User: How does a binder cover exposed hydrocarbon when charged groups right beside it need water or a partner? That is the problem at this site on a Caenorhabditis ankyrin-repeat protein (ANK_REP_REGION domain-containing protein), and the binder is a nanobody.

Target: MPAAAEEKATAMLLQCIENGRVDILCSILSQMKNKADFHEQVDVICCSEGTLLHIAVTLDSTDTVSALLANGVNACVQNNEGKTAFQCCKSDAVRNAFVQEVLRAITMSK

Starting nanobody: QVQLVESGGGLVQAEGSLRLSCLVSGDISSYMFIGWYRQAPGKQREFVARITSGGSLDYADSVRGRFTISKDNSKKTLYLQMGSLQPEDTAVYYCRLLTSSDYWGQGTQVTVSS

Computed backbone of the complex, before any changes:
């Protein structure tokens, strides 16, 4: 069971995803990503689908996927079926959000 | 408060059919997914089928083409039409609604005899 603080952050982020509030999602993620426990909070398996990123992909929500990736969530986490969120994509629009983030990361690393 | 109640399970011979129902009660303002999961004895619970809030349908590879998920919003009921049943489909089937909270029903047993 995750700690109570982790469950509260996950629940807040899930509510933003549920309601399509990408603006609030980004604001919360921006505040969290400067903290040492960022990944422990945002990259947890929080349901049977997987992480928040897996949920966003399953919803086929391009804006939510882009926001999570742009704010540094770990795209490599595997769900209980051994699949990354990218492997769960249904549409080209959502796949493209991953491709754009990979290209950005490659460009930044040179 | 949301409650999910499954019905329609039972014993059926291989190649047979069953239709599961899940009645959703309580106040729901929004949701992300509604769907079916199953758990065979000694195995982990696995995804079967879901409907997203946007209306798209997803199926596990093992049931694609044999099972059909649908819902009737006026009756607040989710359905799983299961065809071409095999002994490997034997499991407890659970209805699930994912909002910011994760709601599960108590399950209904499906047993497929050879």
């Amino acid at each position: 069971m995750p700690a109570a603080a982790e469950e509260k952050a996950t629940a807040m982020l899930l509510q933003c995803i549920e309601n399509g509030r990408v603006d609030i999602l980004c604001s919360i993620l921006s505040q969290m990503k400067n903290k040492a426990d960022f990944h422990e909070q945002v990259d947890v398996i929080c349901c049977s689908e997987g992480t928040l990123l897996h949920i966003a992909v399953t919803l086929d929500s391009t804006d939510t996927v882009s926001a999570l990736l742009a704010n540094g969530v770990n795209a490599c986490v595997q769900n209980n079926e051994g699949k990354t969120a990218f492997q769960c994509c249904k549409s080209d629009a959502v796949r493209n959000a991953f491709v754009q983030e990979v290209l950005r990361a490659i460009t930044m690393s040179k | 408060q949301v409650q999910l109640v499954e019905s329609g399970g039972g014993l059926v011979q291989a190649e047979g059919s069953l239709r599961l129902s899940c009645l959703v009660s309580g106040d729901i303002s929004s949701y992300m997914f509604i769907g079916w999961y199953r758990q065979a004895p000694g195995k982990q619970r696995e995804f079967v089928a879901r409907i997203t809030s946007g209306g798209s349908l997803d199926y596990a590879d093992s049931v694609r083409g044999r099972f059909t998920i649908s819902k009737d919003n006026s009756k607040k009921t989710l359905y799983l039409q299961m065809g071409s049943l095999q002994p490997e489909d034997t499991a407890v089937y659970y209805c699930r609604l994912l909002t910011s909270s994760d709601y599960w029903g108590q399950g209904t047993q499906v047993t497929v005899s050879s």

Expert: The target's helices present Leu14, Ile17, Ile55, Thr58 and Leu59 alongside acidic Glu18, while its loops carry Ser48, Glu49 and Lys90. All structures and binding effects here are model predictions, not laboratory measurements. Numbering is sequential along each chain rather than by an antibody scheme. Each variant is compared with the parent, the best design so far.

User: What happens with F33Y in CDR1 and S56K in CDR2?

Expert: Predicted affinity falls sharply. The parent's Phe33 rests against the target's Glu49 and Thr58, while Ser56 has no steady partner. The variant cannot be placed reliably, so its contacts are unknown. Tyrosine's hydroxyl may be awkward to bury, but the lysine could also be responsible.

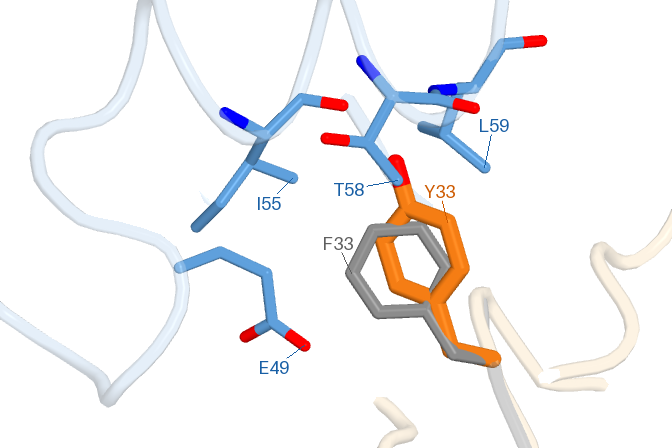
F33Y laid onto the parent's pose near Glu49, Ile55, Thr58 and Leu59, with the old side chain gray, the new one orange and target residues blue. These views use one predicted model apiece and draw its polar contacts as dashes; the description keeps to bonds found in a majority of the models.

User: And F33Y with Y31H, both in CDR1?

Expert: This is expected to be a much weaker binder, again without a dependable pose. The parent's Tyr31 only grazes the target's Glu18, so histidine has little direct contact to disturb. Suspicion falls on the recurring Tyr33, though neither variant isolates it.

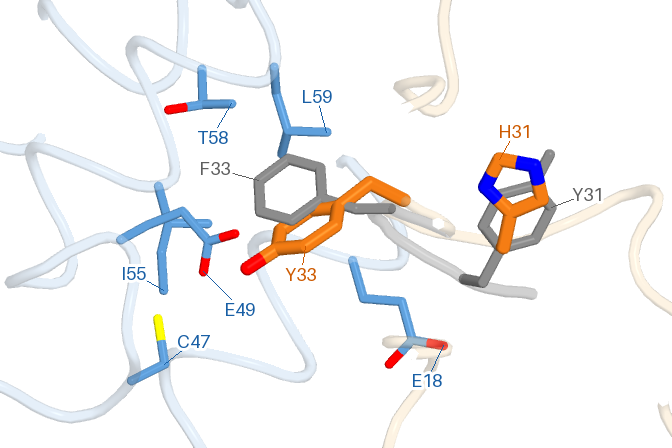
F33Y and Y31H laid onto the parent's pose, near Glu18, Glu49, Thr58 and Leu59.

User: What about R50K and S56L in CDR2?

Expert: The pair is predicted to diminish binding greatly. The binder's Arg50 forms a salt bridge with the target's Glu49 and lies against Thr58. Lysine keeps the charge but lacks arginine's flat, multi-pronged hydrogen-bonding group, which may matter here. No clear arrangement emerges, and Leu56 could share the blame.

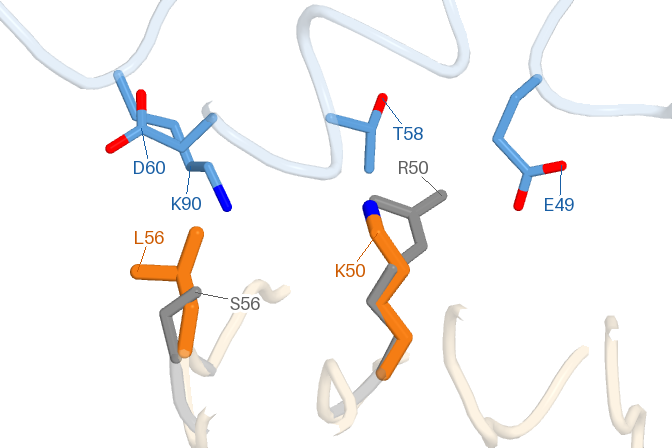
R50K and S56L overlaid on the parent's pose, with Glu49, Thr58, Asp60 and Lys90.

User: How do M32L in CDR1 and T99S in CDR3 fare?

Expert: They are predicted to boost binding, and this variant becomes the parent. Met32 lay against the target's Glu18 and Leu59; Leu32 keeps both and also reaches Ile17. Branched, less flexible leucine plausibly suits this greasy helical patch. The binder's residue 99 just brushes Glu18 before and after, although its share of the gain cannot be separated.

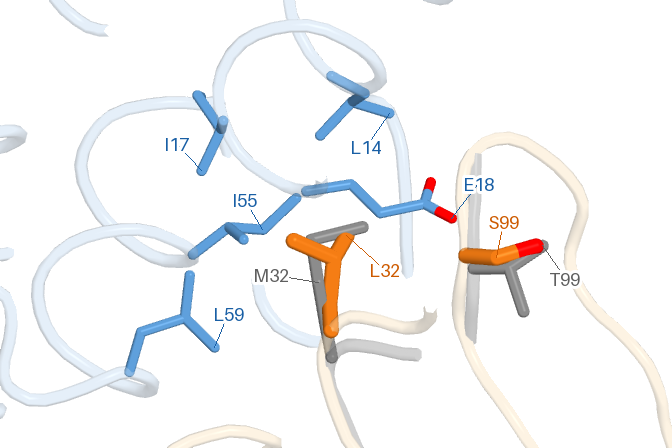
M32L and T99S beside the target's Ile17, Glu18 and Leu59.

User: Suppose we make S56Y in CDR2 and S99H in CDR3?

Expert: Predicted affinity drops steeply. Both serines are marginal in the parent, Ser56 skimming the target's Asp60 and Ser99 its Glu18. Rings might crowd these edges, but the variant's placement is uncertain and the old contacts do not explain the loss.

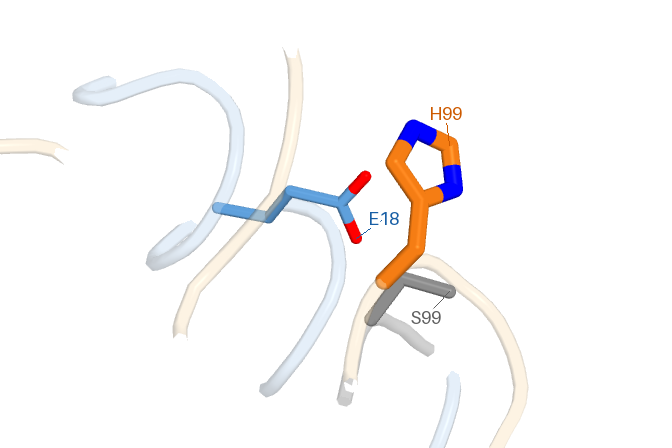
S99H superimposed on the parent's pose near Glu18.

User: What comes of L32F with R50N?

Expert: A far weaker binder is expected, with no trustworthy pose. Phenylalanine may be too bulky where Leu32 fits against the target's Ile17, Glu18 and Leu59. Meanwhile, short, neutral asparagine cannot reproduce Arg50's salt bridge to the target's Glu49. Either could be enough.

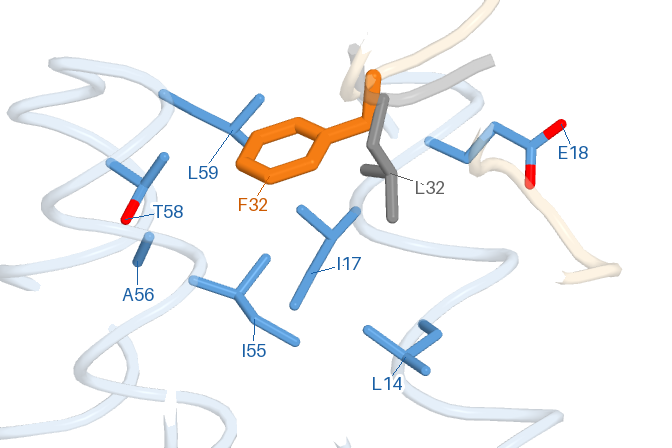
L32F laid onto the parent's pose among Ile17, Glu18, Ile55 and Leu59.

User: And R50A with T52N, both in CDR2?

Expert: These are predicted to diminish binding severely, leaving the pose unresolved. Alanine removes the charge that pairs with the target's Glu49, and asparagine puts a polar amide where Thr52 leans on the target's Leu59. Lysine, asparagine and alanine at binder position 50 all accompany losses, suggesting a need for arginine, though each comes with another edit.

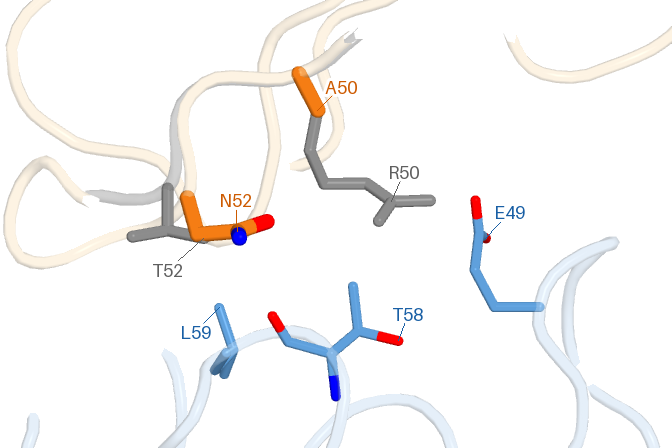
T52N and R50A placed on the parent's pose, with Glu49, Thr58 and Leu59.

User: What does S56L do alongside R96S in CDR3?

Expert: Predicted affinity falls a long way. The parent's Arg96 hydrogen-bonds to the target's Ser48 and forms a salt bridge with Glu49. Serine has neither the reach nor the charge, so it probably leaves that loop underserved. However, no firm pose confirms this, and Leu56 also appears in an earlier weakened variant.

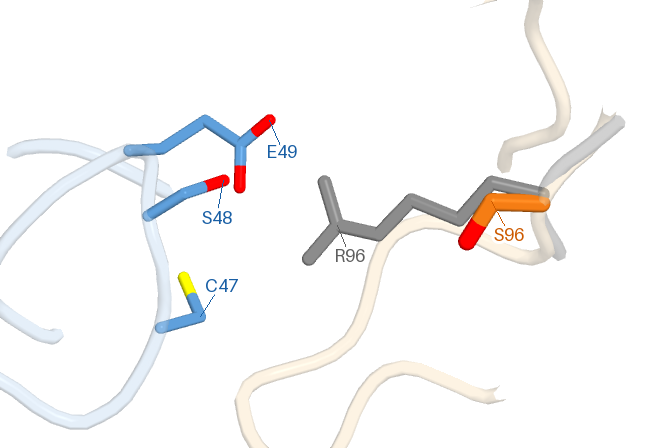
R96S overlaid on the parent's pose beside Cys47, Ser48 and Glu49.

User: How about F33I and I34L in CDR1?

Expert: Predicted affinity is essentially unchanged, and the parent stays. Ile33 keeps contact with the target's Glu49 but loses Thr58, and binder residue 34 has no steady partner either way. The framework's Tyr37 gains packing and a hydrogen bond with the target's Ser48, while the binder's Ser30 lets go of Glu18 and Asn19. These shifts may cancel, and position 33 apparently can do without an aromatic ring.

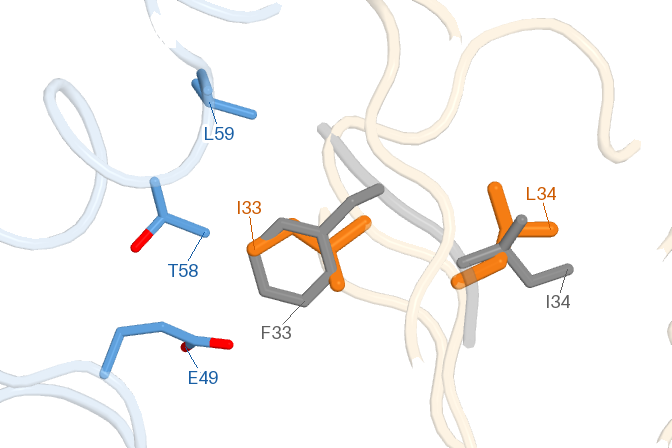
F33I and I34L with the target's Glu49, Thr58 and Leu59.

User: What if we combine Y31S in CDR1 with S100G in CDR3?

Expert: That variant is expected to be a much weaker binder and has no convincing pose. In the parent, Tyr31 hardly meets the target's Glu18, while Ser100 makes a backbone hydrogen bond to it. Glycine could still make such a bond, so the contacts give no direct explanation. Looser loops are one possibility.

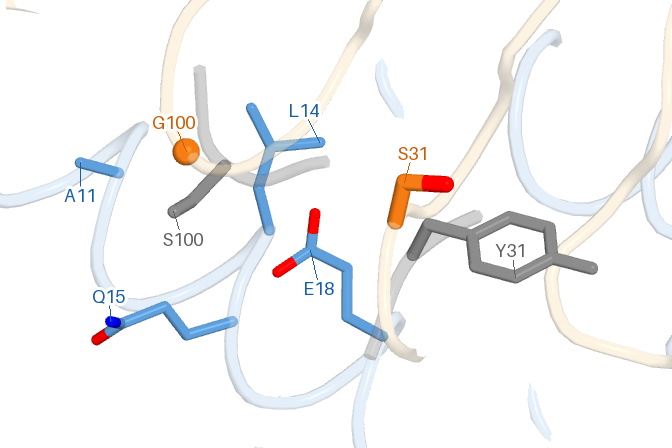
S100G and Y31S near Ala11, Leu14, Gln15 and Glu18.

User: And F33M with L98R in CDR3?

Expert: Together they are predicted to diminish binding heavily. The parent's Leu98 sits loosely by the target's Cys47, Glu49 and Ile55. Despite the nearby acid, arginine may bring charge into a mostly nonpolar spot. Flexible methionine also replaces the ring lying on the target's Glu49 and Thr58. Without a reliable pose, the cause stays open.

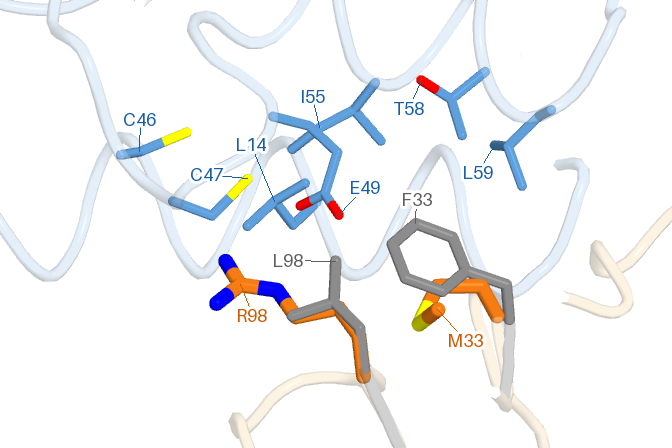
L98R and F33M laid onto the parent's pose, near Leu14, Cys47, Glu49, Ile55 and Thr58.

User: What is the outcome of D58H in CDR2 with S99N?

Expert: Predicted affinity declines sharply, and the docking is indeterminate. The binder's Asp58 forms a salt bridge with the target's Lys90, which histidine cannot maintain. That seems a likelier cause than altering Ser99's faint contact with the target's Glu18, but the edits are not separated.

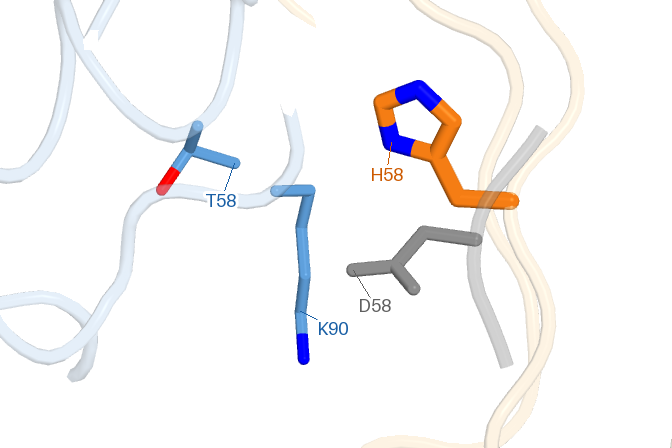
D58H beside the target's Thr58 and Lys90.

User: How do S30R and L32K in CDR1 compare with the parent?

Expert: They are expected to make a far weaker binder, with no settled pose. Positive charges near the target's Glu18 might look attractive. Yet arginine replaces Ser30, which hydrogen-bonds to Glu18 and Asn19, and lysine puts a charge where Leu32 covers the target's Ile17 and Leu59. Burying that charge would probably be costly.

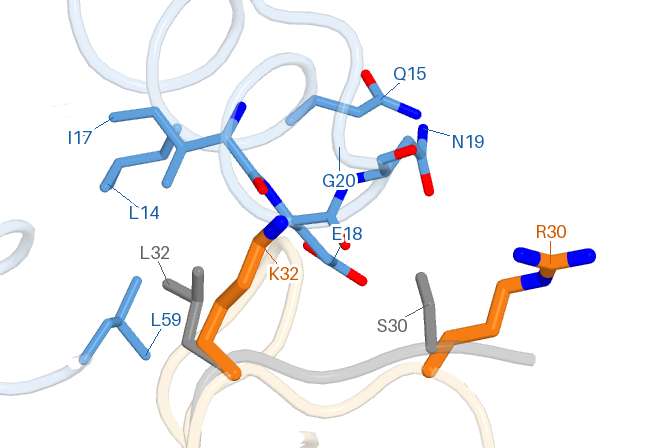
L32K and S30R superimposed on the parent's pose, with Ile17, Glu18, Asn19 and Leu59.

User: What about T52M and D58A in CDR2?

Expert: A large fall in affinity is predicted, and the variant's position is unclear. Methionine is longer than Thr52 and may fit poorly against the target's Leu59. Alanine, like histidine earlier, removes the acid that pairs with the target's Lys90. Both results are consistent with that salt bridge mattering.

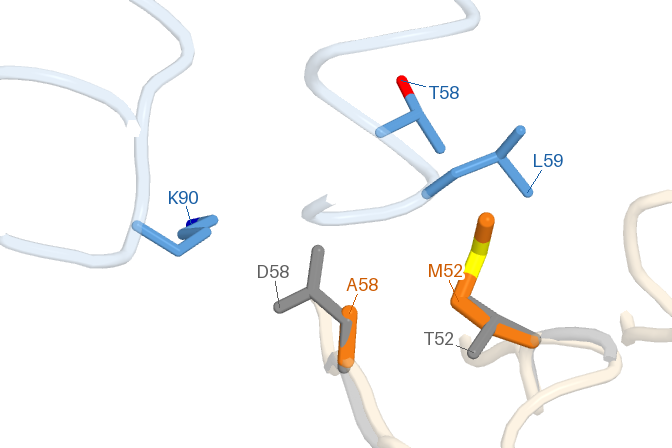
T52M and D58A overlaid on the parent's pose near Thr58, Leu59 and Lys90.

User: And L98F with D102E, both in CDR3?

Expert: This pair is predicted to boost binding greatly, and the variant becomes the parent. Where Leu98 made only glancing contact, Phe98 settles against the target's Leu14, Cys47 and Ile55. The binder's Phe33 now also reaches Ile55 and Leu59, and Tyr37 hydrogen-bonds to Ser48, while Ser30 releases Glu18 and Asn19. The larger ring plausibly fills a hydrophobic gap. Binder residue 102 has no steady contact in either form, though an indirect contribution remains possible.

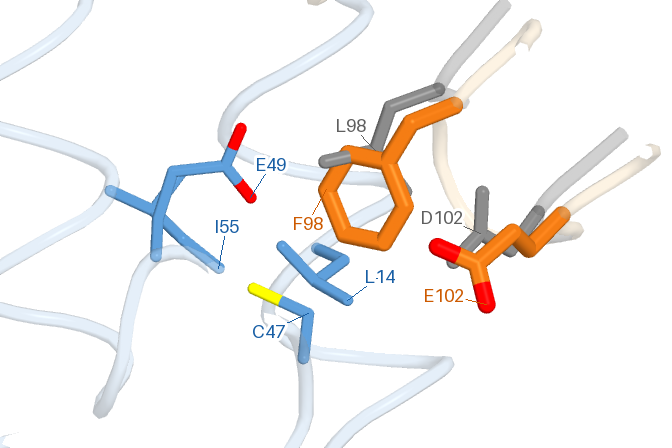
L98F and D102E with Leu14, Cys47, Glu49 and Ile55.

User: On this parent, what do F33Y and S53A do?

Expert: Predicted affinity plunges, and no credible pose remains. The parent's Ser53, in CDR2, scarcely touches the target's Leu59, whereas Phe33 is nestled among Glu49, Ile55, Thr58 and Leu59. Every Tyr33 variant fares badly with a different companion edit, which suggests that a hydroxyl is unwelcome there.

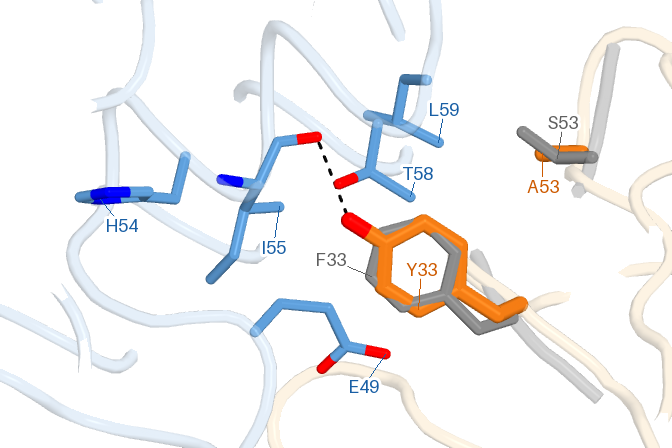
F33Y and S53A near Glu49, Ile55, Thr58 and Leu59.

User: What happens with S53K and S99T?

Expert: The variant is expected to be a much weaker binder. Lys53 trades serine's slight contact with the target's Leu59 for a hydrogen bond to the Glu18 backbone, and Thr99 only brushes Glu18. The binder's Ser30 regains its bond to Glu18, but hydrogen bonds from Tyr37 to the target's Ser48 and from Ser56 to Lys90 disappear. The new bonds may come at the expense of the fit on the target's loops.

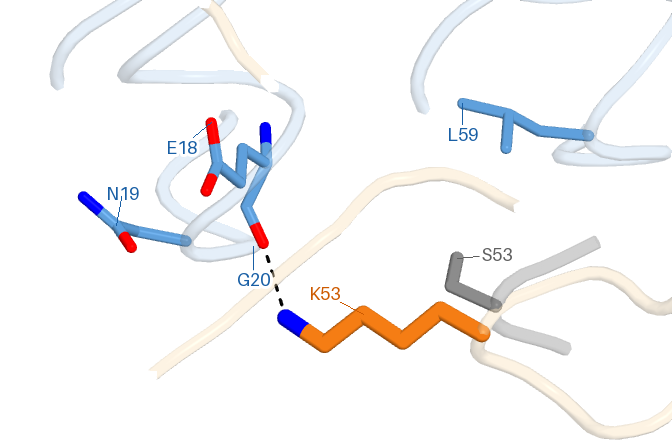
S53K beside Glu18, Asn19, Gly20 and Leu59.

User: Which design comes out best overall?

Expert: The one carrying M32L, T99S, L98F and D102E. It has a confidently modelled interface and is expected to be a far stronger binder than the start.

Final nanobody: QVQLVESGGGLVQAEGSLRLSCLVSGDISSYLFIGWYRQAPGKQREFVARITSGGSLDYADSVRGRFTISKDNSKKTLYLQMGSLQPEDTAVYYCRLFSSSEYWGQGTQVTVSS

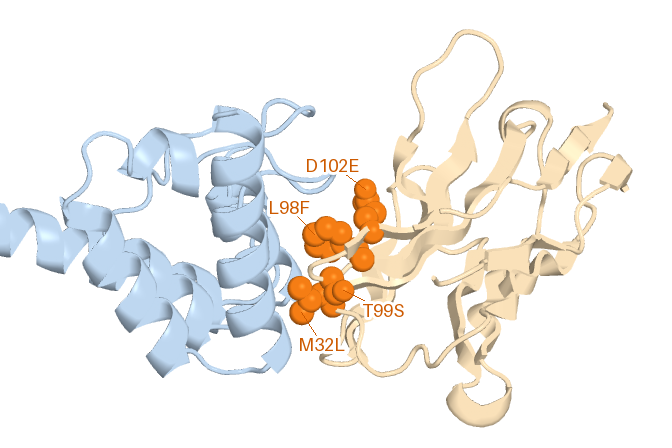
The whole final complex, target pale blue and binder pale orange, with side chains that differ from the start as orange spheres.

User: So what does this target want from a binder?

Expert: The predictions favor a well-fitted hydrophobic core. The binder's Leu32 covers the target's Ile17 and Leu59, Phe33 lies on Ile55, Thr58 and Leu59, and Phe98 meets Leu14, Cys47 and Ile55. Isoleucine also seems tolerable at 33, at least alongside I34L in an earlier parent.

Around that core, they favor matched polar partners: the binder's Arg50 and Arg96 for the target's Glu49, Tyr37 and Arg96 for Ser48, Asp58 and Ser56 for Lys90, and Ser100 for Gln15 and Glu18. Ser30's hydrogen bonds appear dispensable.

They disfavor tyrosine at binder position 33, positive charge at 32 or 98, a bulky ring at 32, larger residues at 52 or 56, and replacing the salt-bridging residues, even arginine with lysine. Because every variant pairs its edits, these preferences for individual positions remain inferences.